Client: One glutamate on a helix of this flavodoxin from Bacillota has several residues of my nanobody gathered around it.

The target sequence: MKIAIRYYSKTGNTKKLADAISKVTGVPAETVDQPLTEPVDILFLGSSVYAAGVDDAVKRFVTALNKENVKKVVNFSTAALLSSTYNQIKKLLEPKQILLAEQEFHCRGSFKIMHKGRPSEEDLKAVQEFARSITGSTAG

The starting nanobody: QVQLQESGGGLVQPGGSLRLSCAASGSISDIFSMGWYRQPPGKQREWVATIFSSGYKNYADSVKGRFAISRDNAKNTVYLQMNDLKPEDTAVYYCNANSLRGSSWGQGTQVTVSS

Backbone model:
């Protein structure tokens, strides 16, 4: 199974989730400005949302994806006001016919005075459990 | 090995409610998530909801706001409360558990929503 992790993180909150996924998968977490260098079975794609939607860097990265390079995208995100980036990522992936996993992860992220301390250690544990469920358990 | 036993399925009218139960036994200490999948007639199995050992919960869009997953740690049982049931919720519902050793599945329980 080939796994990649790509994220965009303006405030560092989504980076914390990406790093937690990296620890349990053994795969480096890289920003969306790094293209995929080989086909992958699973792409963990991380972003954040404020009221204005996902960043243009995420949109440009998704524009470069195709179903020959990515079998399935698994979304993760942090948000201050909205719940997640899932629906926006889904709309970007639909014209490319790339499978987006319905299972996704989201949590709050610290923004100004809101959600201080988030992602917390418990959020990081939760995203690691999520990543394990997506990739299945490993026996060794 | 983890053994999973579902119960609580049945026939219900649209708008009705059911609560499914999934009791886990065997090597349950390593379980980090449990959840529900369903297989509608003539369709592939689809994910419904998951609860993680951390307490984090996640739901498919089609059931969000109508279904609630919960866990009773003392009984090693996970529940799916299904409210405002619709004919498209008709399916065999399967319990799933994930551990560091692998995934386990129950036998399934039939839910039928019909007037």
């Amino acid at each position: 199974m080939k796994i990649a992790i790509r994220y965009y993180s303006k405030t560092g909150n989504t980076k914390k989730l990406a790093d937690a996924i990296s620890k349990v998968t053994g795969v480096p977490a890289e920003t969306v400005d790094q293209p995929l260098t080989e086909p992958v079975d699973i792409l963990f794609l991380g972003s954040s949302v404020y009221a204005a939607g996902v960043d243009d860097a995420v949109k440009r990265f998704v524009t470069a994806l195709n179903k020959e390079n990515v079998k399935k995208v698994v979304n993760f995100s942090t948000a201050a006001l909205l719940s997640s980036t899932y629906n926006q990522i889904k709309k970007l992936l639909e014209p490319k016919q790339i499978l987006l996993a319905e299972q996704e992860f989201h949590c709050r992220g610290s923004f100004k005075i809101m959600h201080k301390g988030r992602p917390s250690e418990e959020d990081l544990k939760a995203v690691q459990e999520f990543a394990r469920s997506i990739t299945g358990s490993t026996a060794g | 090995q983890v053994q999973l036993q579902e119960s609580g399925g049945g026939l219900v009218q649209p708008g009705g409610s059911l609560r499914l139960s999934c009791a886990a036994s065997g090597s349950i200490s390593d379980i980090f998530s449990m959840g529900w999948y369903r297989q509608p007639p003539g369709k592939q199995r689809e994910w419904v909801a998951t609860i993680f050992s951390s307490g984090y919960k996640n739901y498919a869009d089609s059931v969000k706001g109508r279904f609630a997953i919960s866990r009773d740690n003392a009984k090693n049982t996970v529940y799916l409360q299904m409210n405002d049931l619709k004919p498209e919720d008709t399916a065999v519902y399967y319990c799933n558990a994930n551990s560091l050793r692998g995934s386990s599945w129950g036998q399934g329980t039939q839910v039928t929503v019909s007037s």

Consultant: That is the target's E129. Every structure and binding effect here is computed, not measured. Numbering is sequential along each chain, not by an antibody scheme. Replacements are always in the binder, and the residues they contact are the target's.

Client: F32 in CDR1 rests against E129, R132 and S133, F52 in CDR2 against E129 and F130, and S99 in CDR3 has no steady contact. How would F32W, F52L and S99I together fare?

Consultant: Likely far worse than the start, with no reliable pose predicted. Two packing rings change at once, so no single replacement can be blamed.

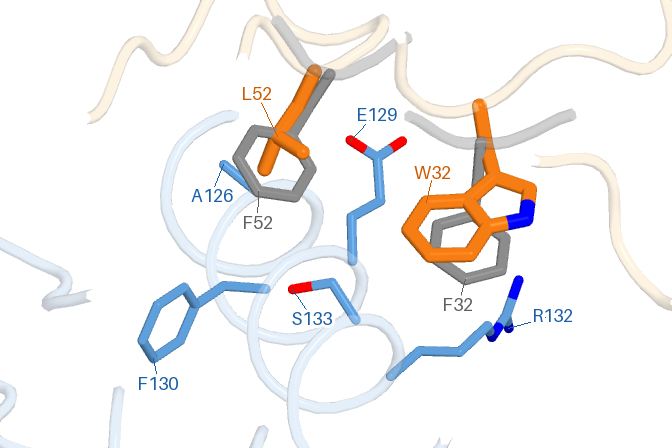
F32W and F52L near target E129, F130, R132 and S133, with old side chains gray, new ones orange and target residues blue. In every panel, a dashed line is a polar contact in that particular model; the discussion ignores those that don't recur across predictions.

Client: S53 in CDR2 hydrogen-bonds to E129. In CDR3, L100 grazes R132 and T138, while G102 has no lasting contact. Which direction does binding move with S53L, L100N and G102H?

Consultant: Downward, in the prediction, and the pose is uncertain. Leucine cannot supply serine's side-chain hydrogen bond, though the other replacements may contribute.

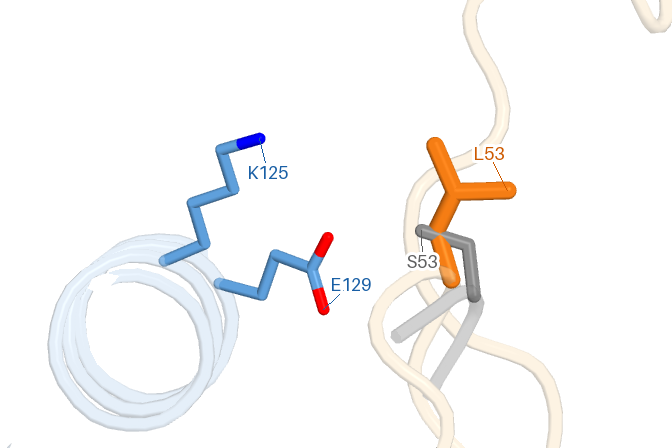
S53L near target K125 and E129.

Client: N58 in CDR2 hydrogen-bonds to the backbone of E104. Does N58R weaken binding?

Consultant: Yes, greatly, by prediction, leaving no dependable pose. A short amide probably suits this strand backbone better than a long, charged side chain.

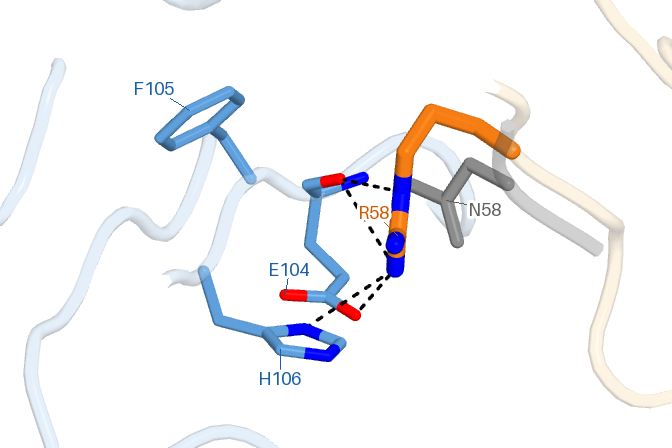
N58R near target E104, F105 and H106.

Client: S33 in CDR1 and N98 in CDR3 just brush S133, and F52 lies against E129 and F130. Does a variant with S33A, F52Y and N98R bind more tightly?

Consultant: Yes, it is predicted to, and it becomes the running best. R98 packs against S133 and hydrogen-bonds to it, and Y52 adds S133 to the ring's contacts. A33 has no steady partner, and binder Y37 loses its hydrogen bond to Q103. Arginine's reach may help, but the credit cannot be divided.

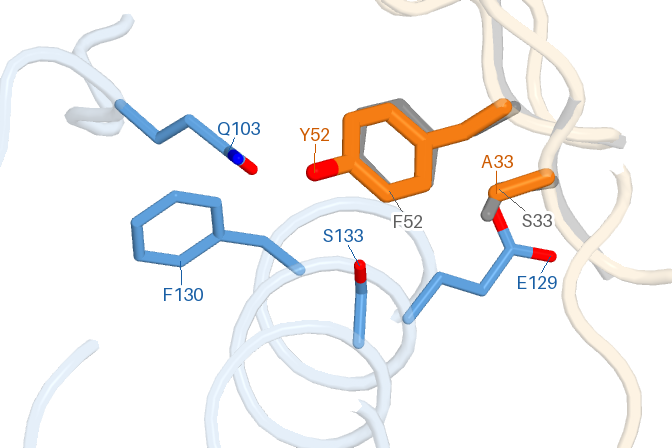
F52Y and S33A near target Q103, E129, F130 and S133.

Client: Y56 in CDR2 packs against F105 and A126 and hydrogen-bonds to the backbone of E104 and H106. Is the Y56R variant a weaker or stronger partner?

Consultant: Much weaker, the prediction suggests, with no settled pose. Arginine can donate hydrogen bonds but probably cannot reproduce the ring's fit between strand and helix.

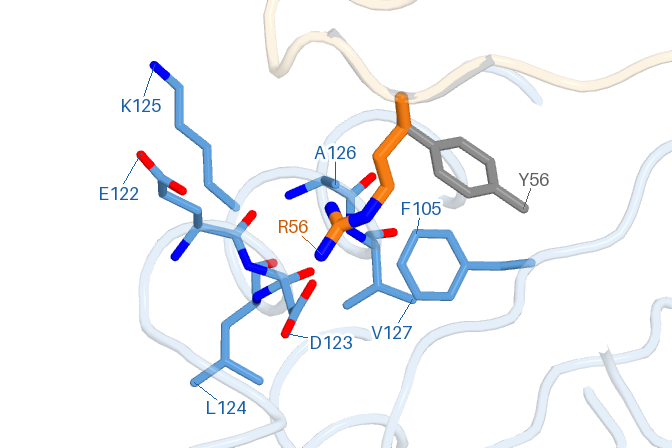
Y56R, laid onto the earlier pose, near target F105, K125 and A126.

Client: Y52 covers E129, F130 and S133. How would Y52R fare against the running best?

Consultant: It is expected to do far worse, and no convincing pose emerges. Despite the nearby negative charge of E129, this spot seems to need a ring against F130.

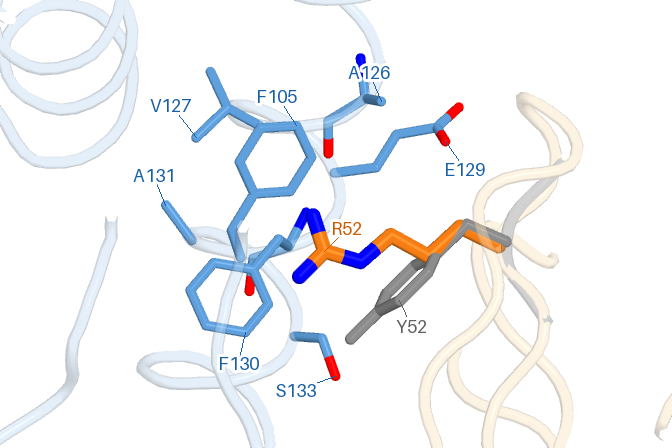
Y52R, laid onto the earlier pose, near target E129, F130 and S133.

Client: Which way does binding move with Y56G, at the tyrosine bridging F105 and A126?

Consultant: Sharply downward, as modelled, without a trustworthy pose. Glycine removes the whole side chain, presumably leaving a gap and loosening the loop.

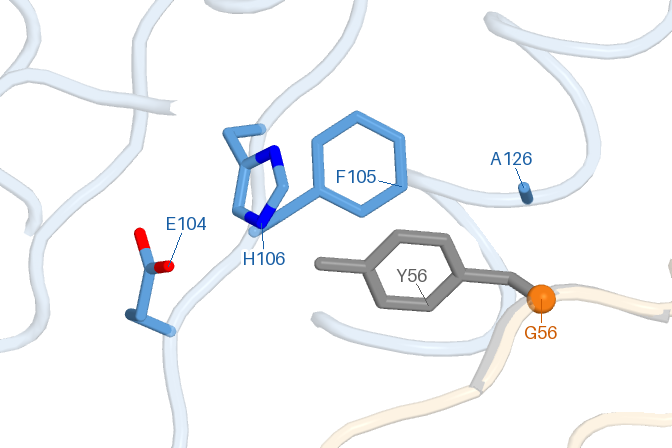
Y56G, laid onto the earlier pose, near target E104, F105, H106 and A126.

Client: F32 lies across E129, R132 and S133. Does F32L weaken binding?

Consultant: Yes, the predicted loss is large and the pose unresolved. Being hydrophobic seems insufficient. A flat ring may cover the carbon stretches of these polar side chains better than branched leucine.

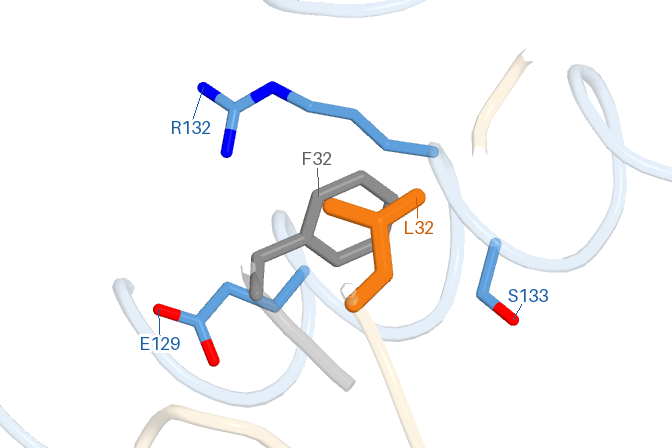
F32L near target E129, R132 and S133.

Client: T50 in CDR2 only skims Q103, and Y52 sits against E129, F130 and S133. Does T50A with Y52R bind more tightly than the running best?

Consultant: No; predicted binding is far weaker, with no firm pose. Y52R alone does much the same, so the smaller neighbour offers no rescue, and its own effect is unknown.

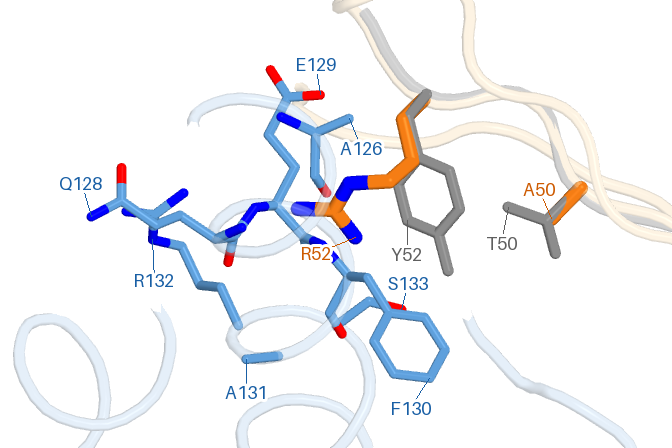
Y52R and T50A, laid onto the earlier pose, near target E129, F130 and S133.

Client: S54 in CDR2 touches A126 and hydrogen-bonds to E129 through both backbone and side chain. Is the S54A variant a weaker or stronger partner?

Consultant: Much stronger by prediction, making it the running best. A54 keeps the backbone bond to E129 and packs against both K125 and A126. Elsewhere, binder R98 gains a bond to the S133 backbone, and Y56 loses contact with A126. A small nonpolar group probably suits this patch, outweighing the lost hydroxyl bond.

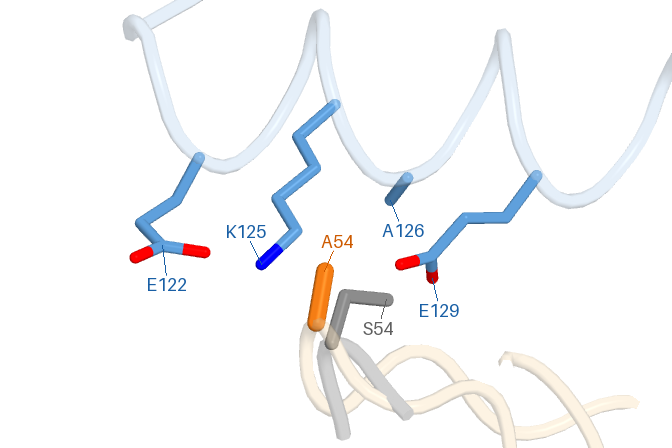
S54A near target E122, K125, A126 and E129.

Client: K57 in CDR2 makes no steady contact. How would K57I fare?

Consultant: Likely better, and on that prediction it is carried forward. I57 has no steady contact either, so the contacts do not explain the gain.

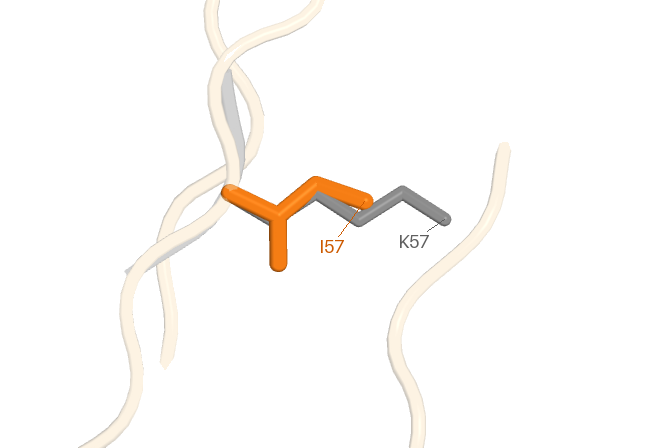
K57I, with no target residue close enough to be drawn.

Client: Y52 packs against E129, F130 and S133, R98 packs and hydrogen-bonds at S133, and R101 in CDR3 has no regular partner. Where does binding go with Y52H, R98Y and R101S?

Consultant: Steeply downward in the prediction, with no credible pose. Changing two contact residues may be the cause, but their effects cannot be separated.

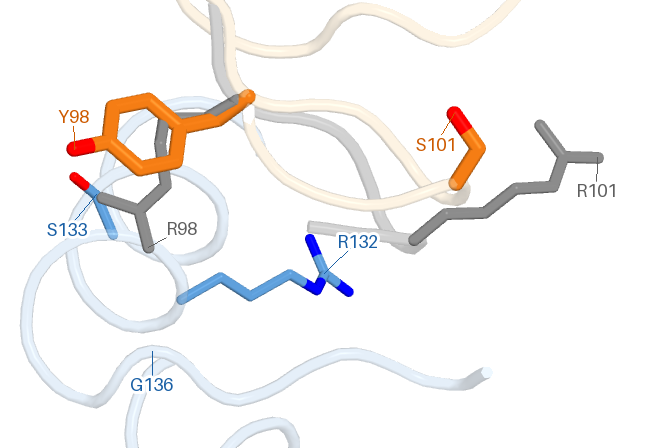
R98Y and R101S, laid onto the earlier pose, near target R132, S133 and G136.

Client: Does Y52K, at that same ring beside E129 and F130, weaken binding?

Consultant: Yes, severely, as computed, and the pose is unclear. As with arginine, a flexible positive chain seems a poor substitute for aromatic packing.

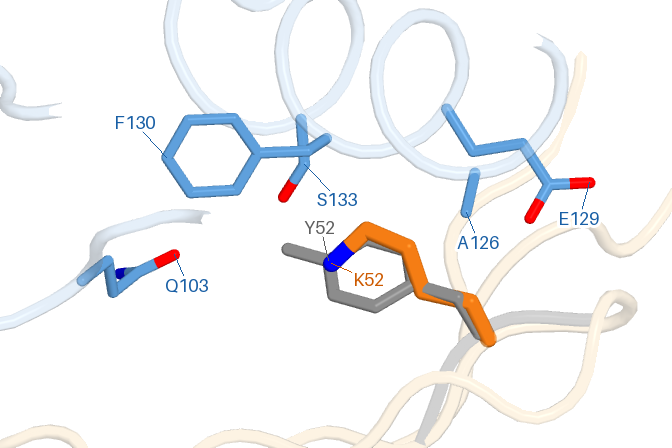
Y52K, laid onto the earlier pose, near target E129, F130 and S133.

Client: Y56 now packs against F105 and H106, still bonding to the E104 and H106 backbone. Does the Y56S variant bind more tightly?

Consultant: No; it is modelled as far weaker and finds no reliable pose. Serine retains a hydroxyl but probably lacks tyrosine's reach and packing surface.

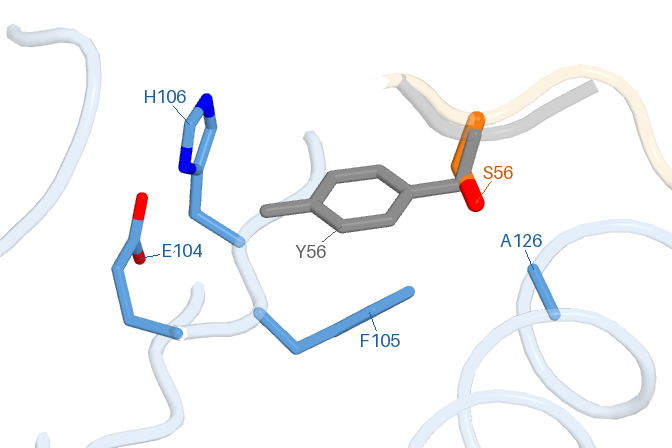
Y56S, laid onto the earlier pose, near target E104, F105 and H106.

Client: N58 bonds to the E104 backbone, S99 has no steady contact, and L100 grazes R132. Do N58Y, S99Q and L100Y make a weaker or stronger partner?

Consultant: A much weaker one is predicted, its placement uncertain. Losing N58 is a plausible cause, given N58R, but this variant does not isolate it.

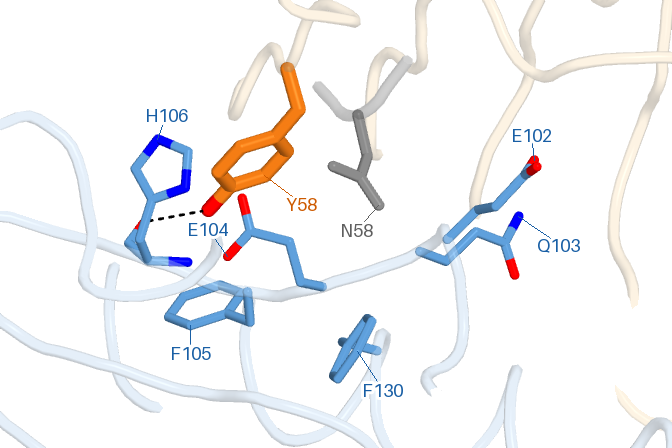
N58Y near target Q103, E104, F105 and H106.

Client: With Y52 against E129, F130 and S133, and L100 brushing R132, how would Y52F and L100F fare?

Consultant: Better, by prediction, and both enter the running best. F52 keeps the same partners, and F100 packs against R132. Binder framework residue D61 gains a hydrogen bond to Y86 and packs against Y86 and E102, while R98 loses its bond to the S133 side chain. Either replacement could be responsible.

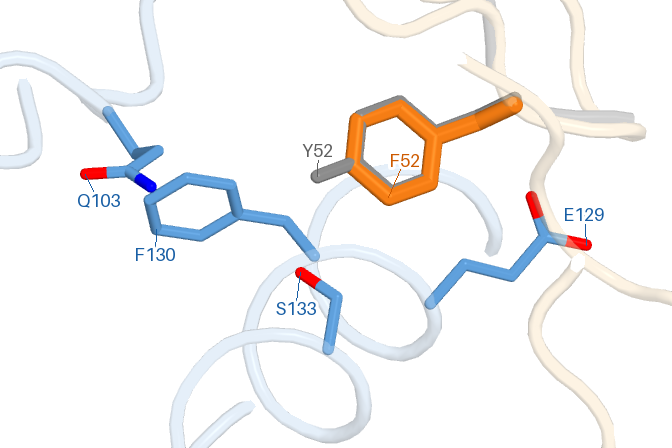
Y52F near target Q103, E129, F130 and S133.

Client: Which direction does binding move with F32N, at the ring spanning E129, R132 and S133?

Consultant: Far downward, as predicted. N32 merely grazes E129. Binder N58 picks up packing against Q103, and D61 loses a backbone bond to E102. As with leucine, the ring's broad coverage is probably what is missing.

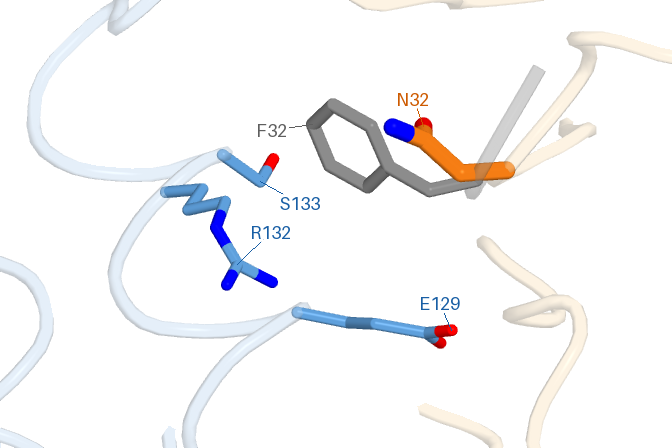
F32N near target E129, R132 and S133.

Client: F100 packs against R132. Does F100L weaken binding?

Consultant: No, predicted binding looks essentially unaffected, and the running best keeps F100. Leucine only brushes R132, so that packing seems to add little. This points to Y52F as the likelier source of the paired gain.

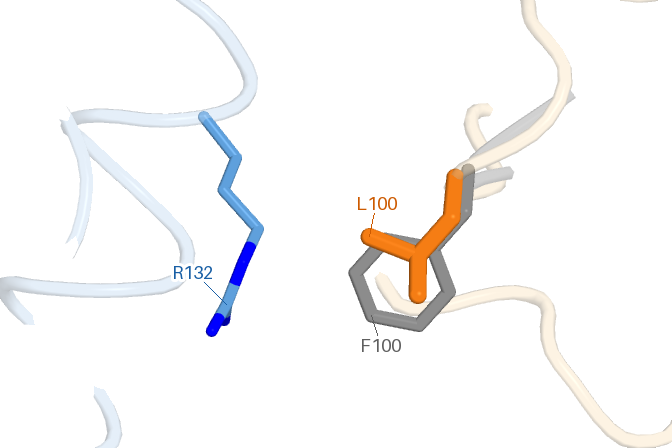
F100L near target R132.

Client: Which design is best overall?

Consultant: The one with S33A, S54A, K57I, N98R and L100F, and F52 restored. It is predicted to bind far better than the start, with a confidently modelled interface.

Its sequence: QVQLQESGGGLVQPGGSLRLSCAASGSISDIFAMGWYRQPPGKQREWVATIFSAGYINYADSVKGRFAISRDNAKNTVYLQMNDLKPEDTAVYYCNARSFRGSSWGQGTQVTVSS

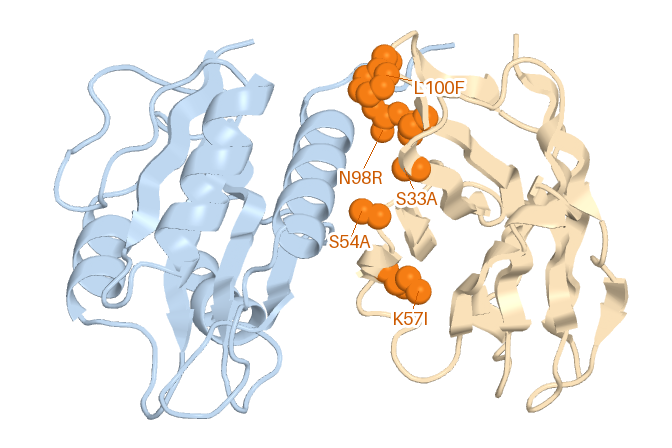
The whole final complex, with target pale blue, binder pale orange and side chains differing from the start as orange spheres.

Client: What does this target want from a binder?

Consultant: The predictions favor three aromatic anchors: F32 across E129, R132 and S133, F52 against F130, and Y56 along the E104 to H106 stretch. Tyrosine also serves at binder position 52, though phenylalanine seems preferable. They favor small A54 against K125 and A126, and N58 bonding to the E104 backbone. S53 bonding to E129 and R98 bonding to the S133 and G136 backbone look worth keeping, though neither is changed alone.

In the modelled framework, W47 packs against E102 and Q103, and D61 bonds to Y86 and forms a salt bridge with K90, despite the like charge of E102 nearby. Isoleucine is favored over lysine at binder position 57, for unclear reasons, and position 100 takes leucine or phenylalanine. The predictions argue against trading the anchors for smaller, nonaromatic side chains, and against the positive residues tried at 52, 56 and 58, however inviting the target's glutamates look.